The target was a NUDIX domain-containing protein from a Flavobacteriales bacterium: MSKLGAIVVILDKDNKVLILRRAPGDYWGGDKWAYPGGKIETGETPEQAAIRETKEETTLTVSNLKEIELGLDKPVSAYYTRDYNGNVKIDFEHTDWAWAGMDEIKNYDLAPDTYVMYEWALNNG

The starting design was a 66-residue minibinder: MSSEERIDEIQRALRRFREAIMKALGESEEMSEEEKPAAYDQLRRLIRRIIAELRRLAEEEEEEEQ

The two are predicted to dock like this:
């Protein structure tokens, strides 16, 4: 299946993940919370797109991305990493951000598959 | 105010501006529903280029003040 987008699950030292709240009316589902990521541009690999979108959306630099292998029939490549640098500053397409742990993440209005990717990253990272 | 603080203020203003653009695109009868995401994508790419240029100019201004 051709991939149209790429995302990255970023884990901190406390096993929390970075989620961003999409601004209202967003193409990918406004007001919901999701991982950094976006469309793969011409000439990019999905991993390159995840890195670029994370930098643009949060100013974080990520590296050492590993593929999340969930077998979902979706046009999105998903990665996880614990290797990030910088402080979160969200772009104009997001209204909020949070580091969320397992005991709190279900309190957020999550985009589809967000929770299952978190579980996978914790069990495999 | 630092250059980063000025850029952060611009990001917040663009978020409000984005809300107006999304409303205008949603209300457009001249575009099909399939065309609206592409139009927005072109606009967001332009905005991202403008922000990148503002950061470049801010870095040059700081260097000249040294």
């Amino acid at each position: 299946m051709s991939k149209l987008g790429a995302i990255v699950v970023i884990l901190d030292k406390d096993n929390k993940v970075l989620i961003l709240r999409r601004a209202p009316g967003d193409y990918w589902g406004g007001d919901k919370w999701a991982y950094p990521g976006g469309k793969i541009e011409t000439g990019e690999t999905p991993e390159q797109a995840a890195i670029r979108e994370t930098k643009e959306e949060t100013t974080l630099t990520v590296s050492n991305l590993k593929e999340i292998e969930l077998g979902l029939d979706k046009p999105v490549s998903a990665y996880y990493t614990r290797d990030y640098n910088g402080n979160v500053k969200i772009d104009f397409e997001h209204t909020d951000w949070a580091w969320a742990g397992m005991d709190e993440i279900k309190n957020y209005d999550l985009a589809p598959d967000t929770y299952v990717m978190y579980e996978w990253a914790l069990n495999n990272g | 105010m630092s250059s980063e603080e000025r850029i952060d203020e611009i990001q917040r203003a663009l978020r409000r501006f984005r809300e107006a653009i999304m409303k205008a695109l949603g209300e457009s009868e001249e575009m099909s529903e399939e065309e609206k995401p592409a139009a927005y994508d072109q606009l967001r790419r332009l905005i991202r280029r403008i922000i990148a240029e503002l950061r470049r100019l801010a870095e040059e201004e700081e260097e000249e003040e040294q």

The site comprised two target loops, Ala23 to Trp28 and Ile90 to His94, and a helix bearing the acidic Glu53, Glu56 and Glu57. The binder's first helix met the loops through Gln11, Leu14, Arg15 and Arg18, while its second helix presented Tyr40, Arg44, Ile47 and Arg48. All structures and binding changes described here were computed by a predictive model, and none was measured. Each step made substitutions in the working design, the best binder up to that point.

The first step was Glu4Gln + Arg48Gly. Binder Glu4 had formed a salt bridge with target Lys89, and binder Arg48 had paired with target Glu53, Glu56, Glu57, Asp91 and Glu93. The substitutions weakened predicted binding and were dropped. The variant could not be placed reliably on the target, plausibly because glycine left the acidic cluster without its positive partner, although the two changes were not separated.

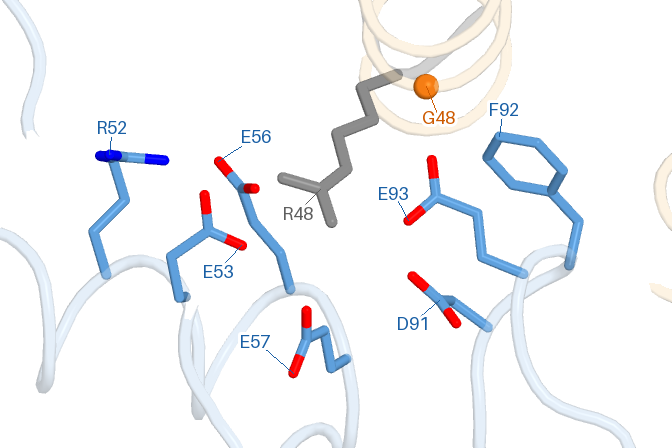
Arg48Gly near target Glu53, Glu56, Glu57 and Glu93, with the old side chain gray, the new residue orange and target residues blue. The close-ups each come from a single predicted structure, whose polar contacts are dashed; the text follows the consensus of the predictions, so the two can differ.

Next, Ala38Arg changed a second-helix residue that had no lasting contact with the target. Predicted binding was about the same as for the working design, so alanine stayed. The arginine found no steady partner either, suggesting that positive charge needed the right placement to be useful.

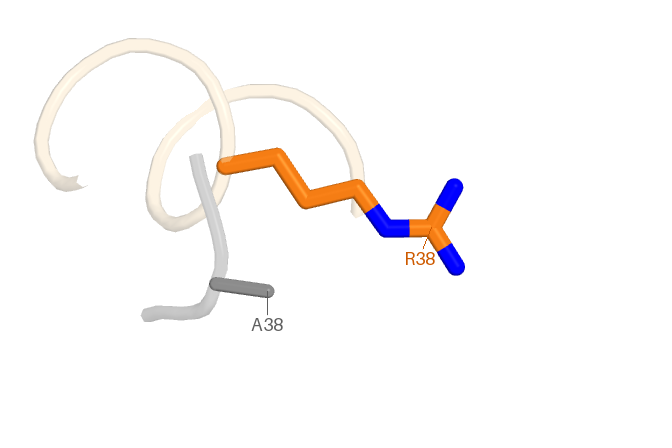
Ala38Arg, with no target residue close enough to be drawn.

Gln11Arg + Arg18Tyr altered the first helix. Binder Gln11 had rested against target Asp91 and hydrogen-bonded to the Phe92 backbone. Binder Arg18 had touched target Ala23, Phe92 and Glu93, bonded to the Pro24 backbone and paired with Asp26. Modelled binding deteriorated, and the pair was discarded. No trustworthy arrangement of the complex emerged to show which substitution was responsible.

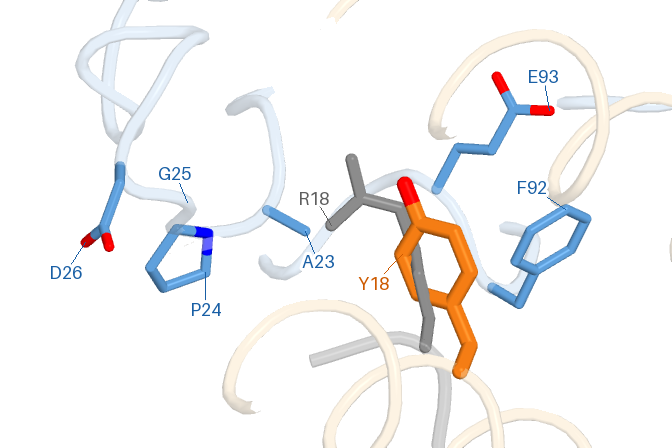
Arg18Tyr beside target Ala23, Pro24, Asp26, Phe92 and Glu93.

Asp8Glu + Arg48Glu lengthened a first-helix acid paired with target Lys89 and reversed the charge facing the target's acidic cluster. The prediction was a loss, and the starting design remained in place. Again the binder had no dependable position. Repulsion between the new Glu48 and the target's carboxylates was the likeliest cause.

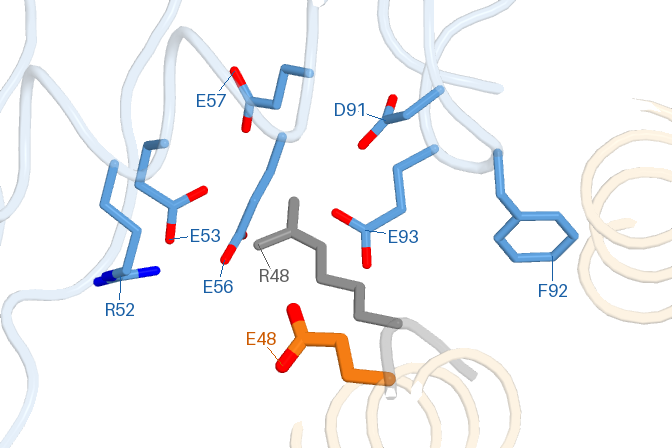
Arg48Glu facing target Glu53, Glu56, Glu57, Asp91 and Glu93.

In Leu14Met + Met22Leu, the old leucine had packed against target Phe92, and the old methionine had grazed target Gly25. Bearing both substitutions, the binder was predicted to bind more strongly and became the working design. Binder Met14 stayed on target Phe92, now joined by binder Arg48 and Ile51, while Leu22 brushed target Pro24 and Gly25. Fuller burial of the aromatic ring may have outweighed the loss of polar links from binder Arg18 to target Asp26 and from binder Tyr40 to target Glu93.

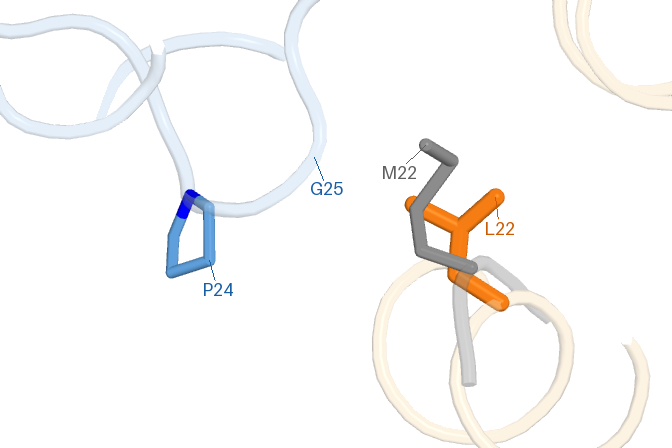
Met22Leu next to target Pro24 and Gly25.

Glu19Ile + Glu60Ala replaced a glutamate on each helix, neither in steady contact with the target. The pair strengthened predicted binding and was carried forward. Binder Ile19 now lay against target Ala23 and Pro24, whose nonpolar surfaces suit a branched hydrocarbon, whereas binder Ala60 remained uninvolved. Binder Arg18 also exchanged its backbone hydrogen bond for salt bridges with target Asp26 and Glu93. The new packing offered a plausible explanation, though neither substitution was tested alone.

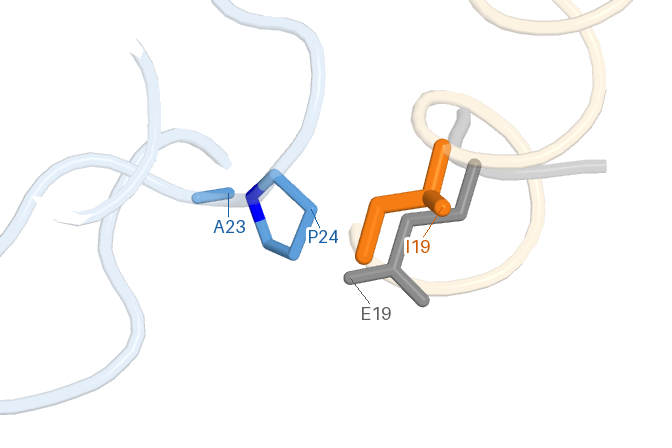
Glu19Ile beside target Ala23 and Pro24.

The next step, Glu4Ala + Tyr40Ser, shortened the side chains that had paired with target Lys89 and leaned on target Tyr27, respectively. Computed binding was essentially unchanged relative to the working design, which was retained. Both new residues only skimmed those partners, suggesting that neither original contact was essential.

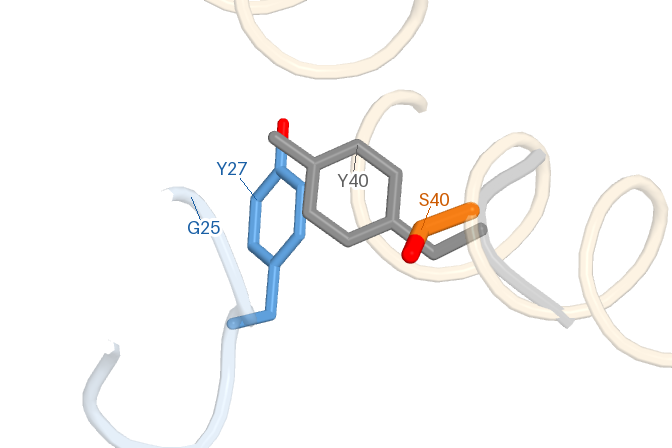
Tyr40Ser near target Gly25 and Tyr27.

Arg48Lys exchanged one positive side chain for another. The arginine had formed salt bridges with target Glu53 and Glu93 and packed against Glu56 and Phe92. Predicted binding deteriorated, so arginine stayed. Lysine kept only the contact with target Phe92. Charge alone was apparently insufficient: arginine's broad guanidinium group can engage several carboxylates in a way that lysine's compact amino group does less readily.

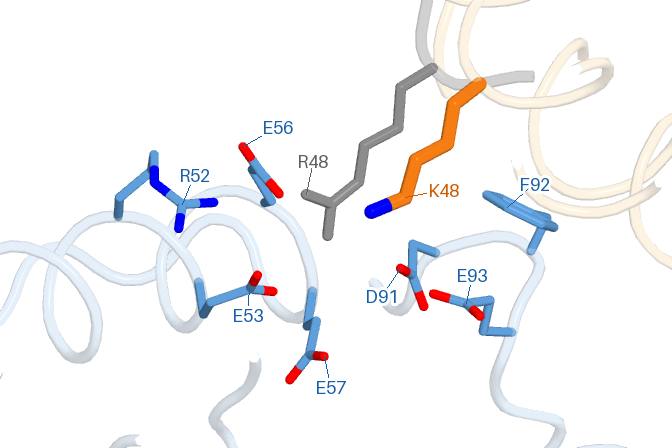
Arg48Lys among target Glu53, Glu56, Phe92 and Glu93.

Arg18Phe replaced a first-helix residue that had paired with target Asp26 and Glu93 and lain against Phe92 and Glu93. The computed result was a gain, and phenylalanine entered the working design. Its ring packed against target Ala23, Phe92 and Glu93. Nonpolar packing between the loops seemed to be worth more here than the salt bridges it displaced.

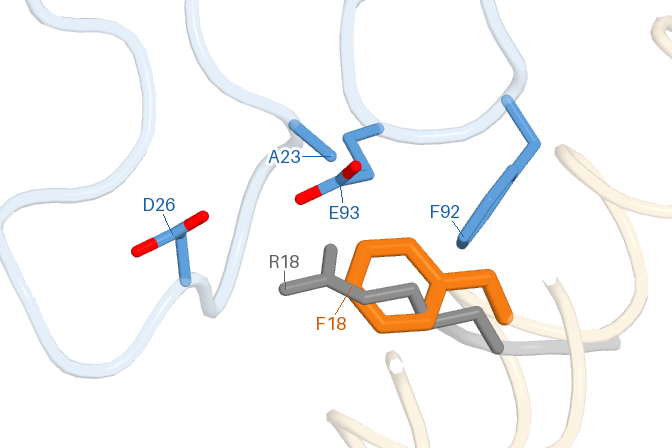
Arg18Phe with target Ala23, Asp26, Phe92 and Glu93.

Gln11Asn + Arg48Thr shortened both the amide that met target Asp91 and Phe92 and the residue that reached the acidic cluster. With these substitutions, the binder was expected to bind far less strongly, and neither was kept. Binder Asn11 still made backbone hydrogen bonds, to target Ile90 and Phe92, but binder Thr48 had no salt bridges and scarcely reached target Phe92. Binder Met14 also lost its hold on that ring. Given the lysine result, removing the arginine probably contributed.

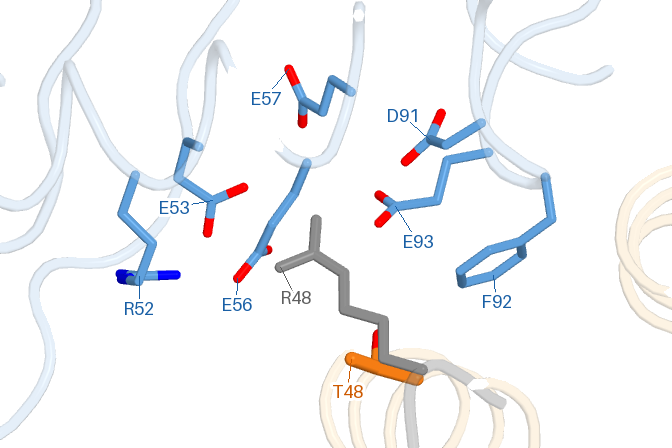
Arg48Thr opposite target Glu53, Glu56, Glu57, Phe92 and Glu93.

Phe18Tyr + Leu22Met added a hydroxyl to the ring touching target Ala23, Phe92 and Glu93, and restored methionine where leucine touched target Gly25. Modelled binding held roughly steady, and the working design stood. Binder Tyr18 kept the same partners, while Met22 reached target Gly25 and Asp26. Either ring thus appeared acceptable at position 18, casting suspicion on Gln11Arg in the third step, although the surrounding sequence had since changed.

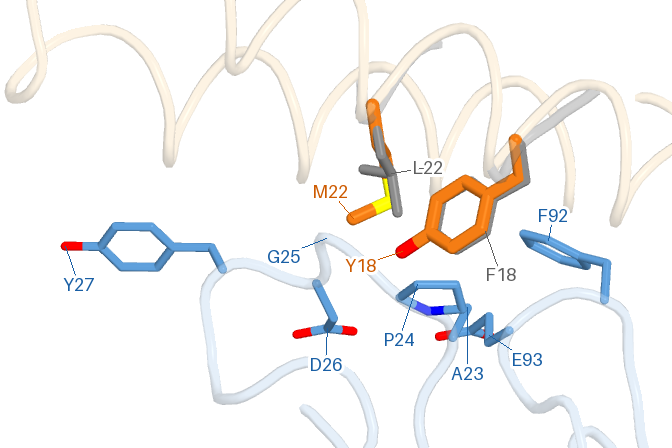
Phe18Tyr + Leu22Met near target Ala23, Gly25, Asp26, Phe92 and Glu93.

Glu4Ile + Leu22Phe changed the partners of target Lys89 and Gly25, respectively. The pair greatly weakened predicted binding and was dropped. Binder Ile4 only grazed target Lys89, while Phe22 still rested on target Gly25. These contacts did not explain so large a loss. Since position 4 had earlier tolerated alanine, a poor fit of the bulky ring against the loop was one possibility.

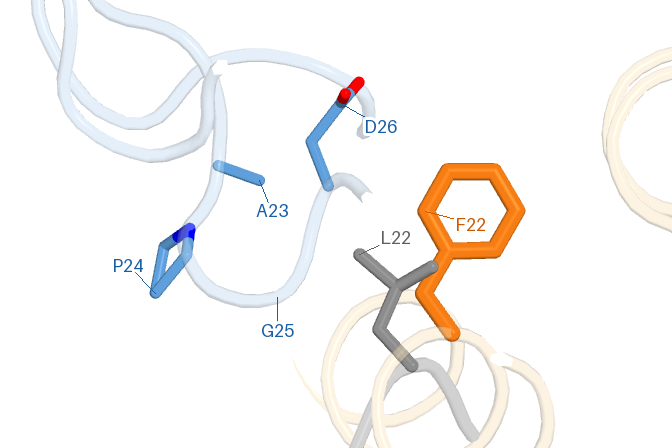
Leu22Phe beside target Ala23, Pro24, Gly25 and Asp26.

Glu61Ala removed a charge late in the second helix, where the glutamate had no regular target partner. Predicted binding was about level with that of the working design, and the substitution was not adopted. Alanine made no lasting contact either, as expected outside the interface.

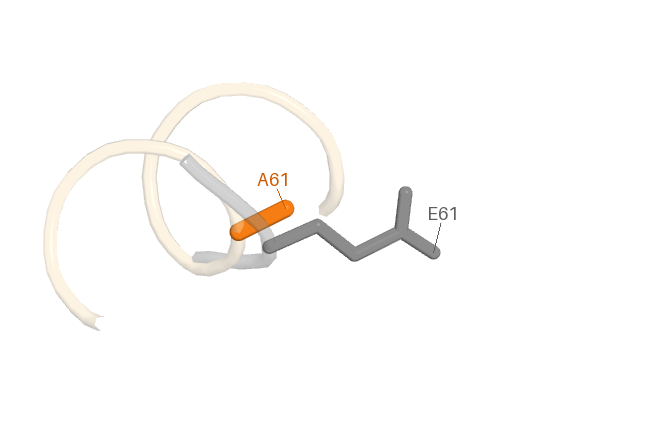
Glu61Ala, with no target residue near enough to show.

In Gln11Met + Phe18Arg, the glutamine had hydrogen-bonded to the backbone of target Phe92, and the phenylalanine had packed between the target loops. Computed binding deteriorated sharply, and both were rejected. Binder Met11 touched target Asp91 and Phe92 without that hydrogen bond. Binder Arg18 touched target Phe92 and bonded to the backbone of Pro24, which lost its contact with binder Ile19. Undoing the earlier aromatic gain probably compounded the loss of the amide.

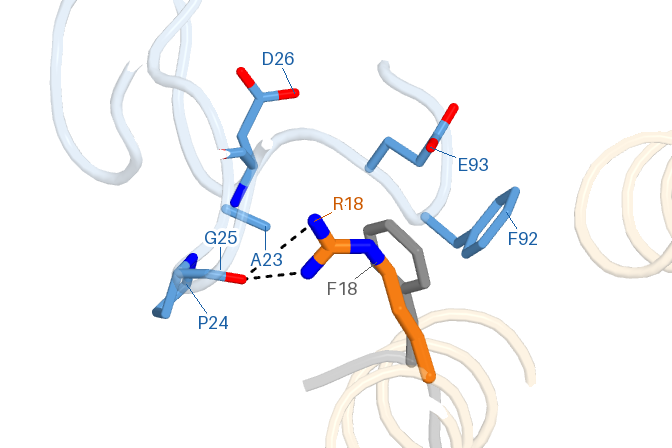
Phe18Arg with target Ala23, Pro24, Phe92 and Glu93.

Ile51Lys put a charge on the second helix where isoleucine had packed against target Phe92. The prediction was a large loss, so isoleucine stayed. The model found no convincing placement for the binder. Despite the nearby target acids, this position seemed to need a nonpolar side chain, perhaps because burying an amino group beside the ring would strip it of water.

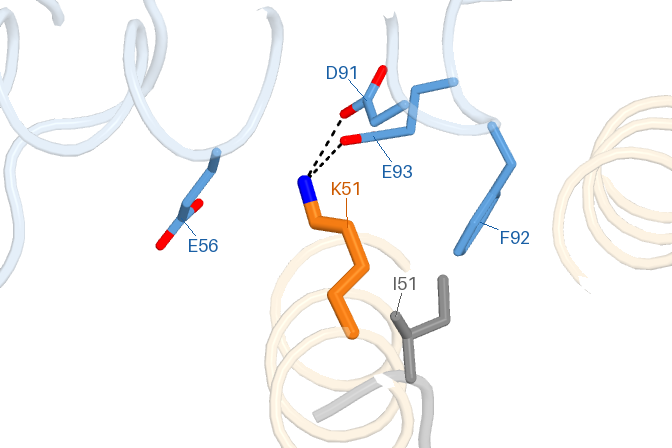
Ile51Lys near target Glu56, Asp91, Phe92 and Glu93.

Glu9Ile + Tyr40Gly replaced a first-helix glutamate with no stable target contact and a tyrosine that now hydrogen-bonded to target Asp26 and touched Asp26 and Tyr27. Bearing this pair, the binder was predicted to bind more strongly and became the working design. Neither new residue made steady contact, but binder Asp41 gained a hydrogen bond to target Trp28, and binder Arg45 lost a salt bridge to target Glu41. Removing the ring may have let the second helix settle differently, but an effect of Ile9 could not be excluded.

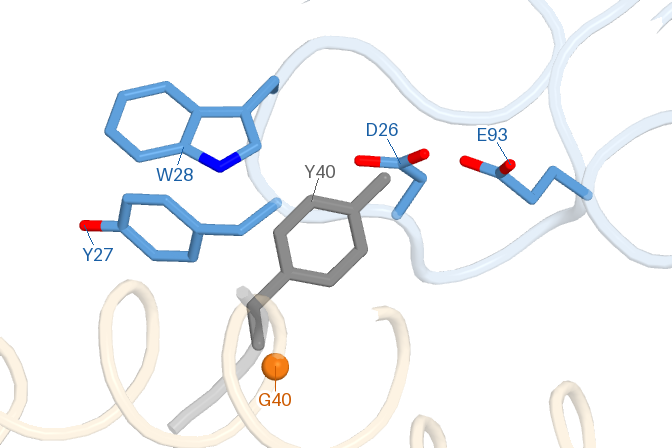
Tyr40Gly beside target Asp26, Tyr27, Trp28 and Glu93.

Ser3Ala + Lys23Asp changed two first-helix residues that lacked persistent target contacts. The pair left predicted binding about the same and was not carried forward. Neither replacement engaged the target, which probably explained the indifference even to a charge reversal.

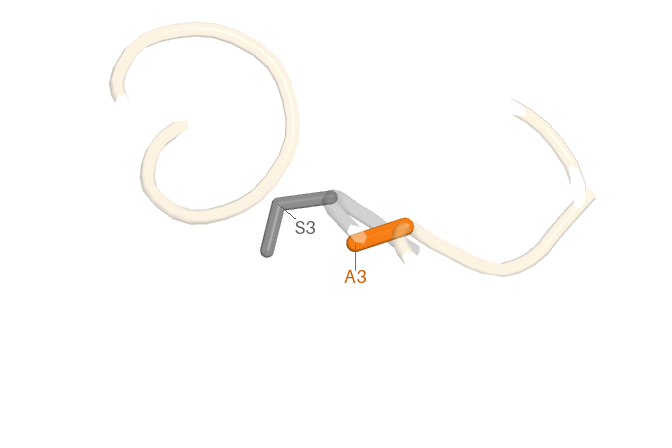
Ser3Ala, with no target residue within drawing distance.

The best design overall carried Glu9Ile + Leu14Met + Arg18Phe + Glu19Ile + Met22Leu + Tyr40Gly + Glu60Ala. Its interface was modelled with confidence, and its predicted binding was far better than that of the starting design.

Its sequence was: MSSEERIDIIQRAMRRFFIAILKALGESEEMSEEEKPAAGDQLRRLIRRIIAELRRLAEAEEEEEQ

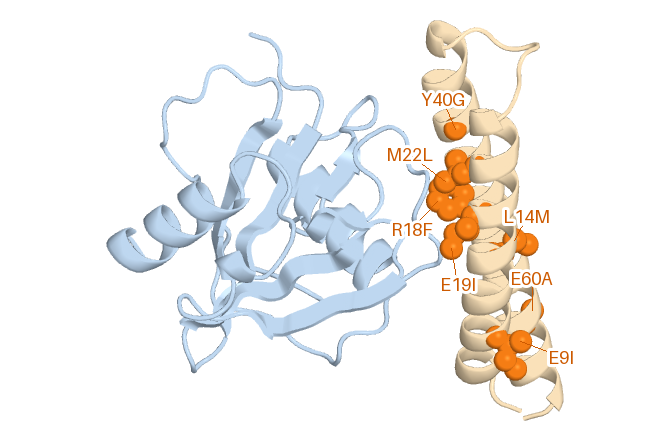
The final complex, with the target pale blue, the binder pale orange and side chains that differ from the start as orange spheres.

The predictions favored a binder that surrounded target Phe92 with nonpolar side chains, here Met14, Phe18, Ile47 and Ile51, with tyrosine also acceptable at position 18. Binder Ile19 and Leu22 extended this surface over target Ala23 to Gly25. The target's acidic cluster called for arginine at binder position 48, accompanied by Arg44 pairing with target Asp26 and Glu93. Binder Gln11 and Arg15 hydrogen-bonded to the backbone of the target's Phe92 loop, while binder Pro37 and Asp41 met target Trp28 in a design with glycine at position 40. The roles of binder positions 15, 37, 41, 44 and 47 rested on modelled contacts alone, since they were never varied.

The predictions disfavored replacing binder Arg48, even with lysine, and placing lysine at position 51, and they preferred an aromatic ring to arginine at position 18. On the less certain evidence of paired substitutions, they also argued against replacing binder Gln11 or putting phenylalanine at position 22.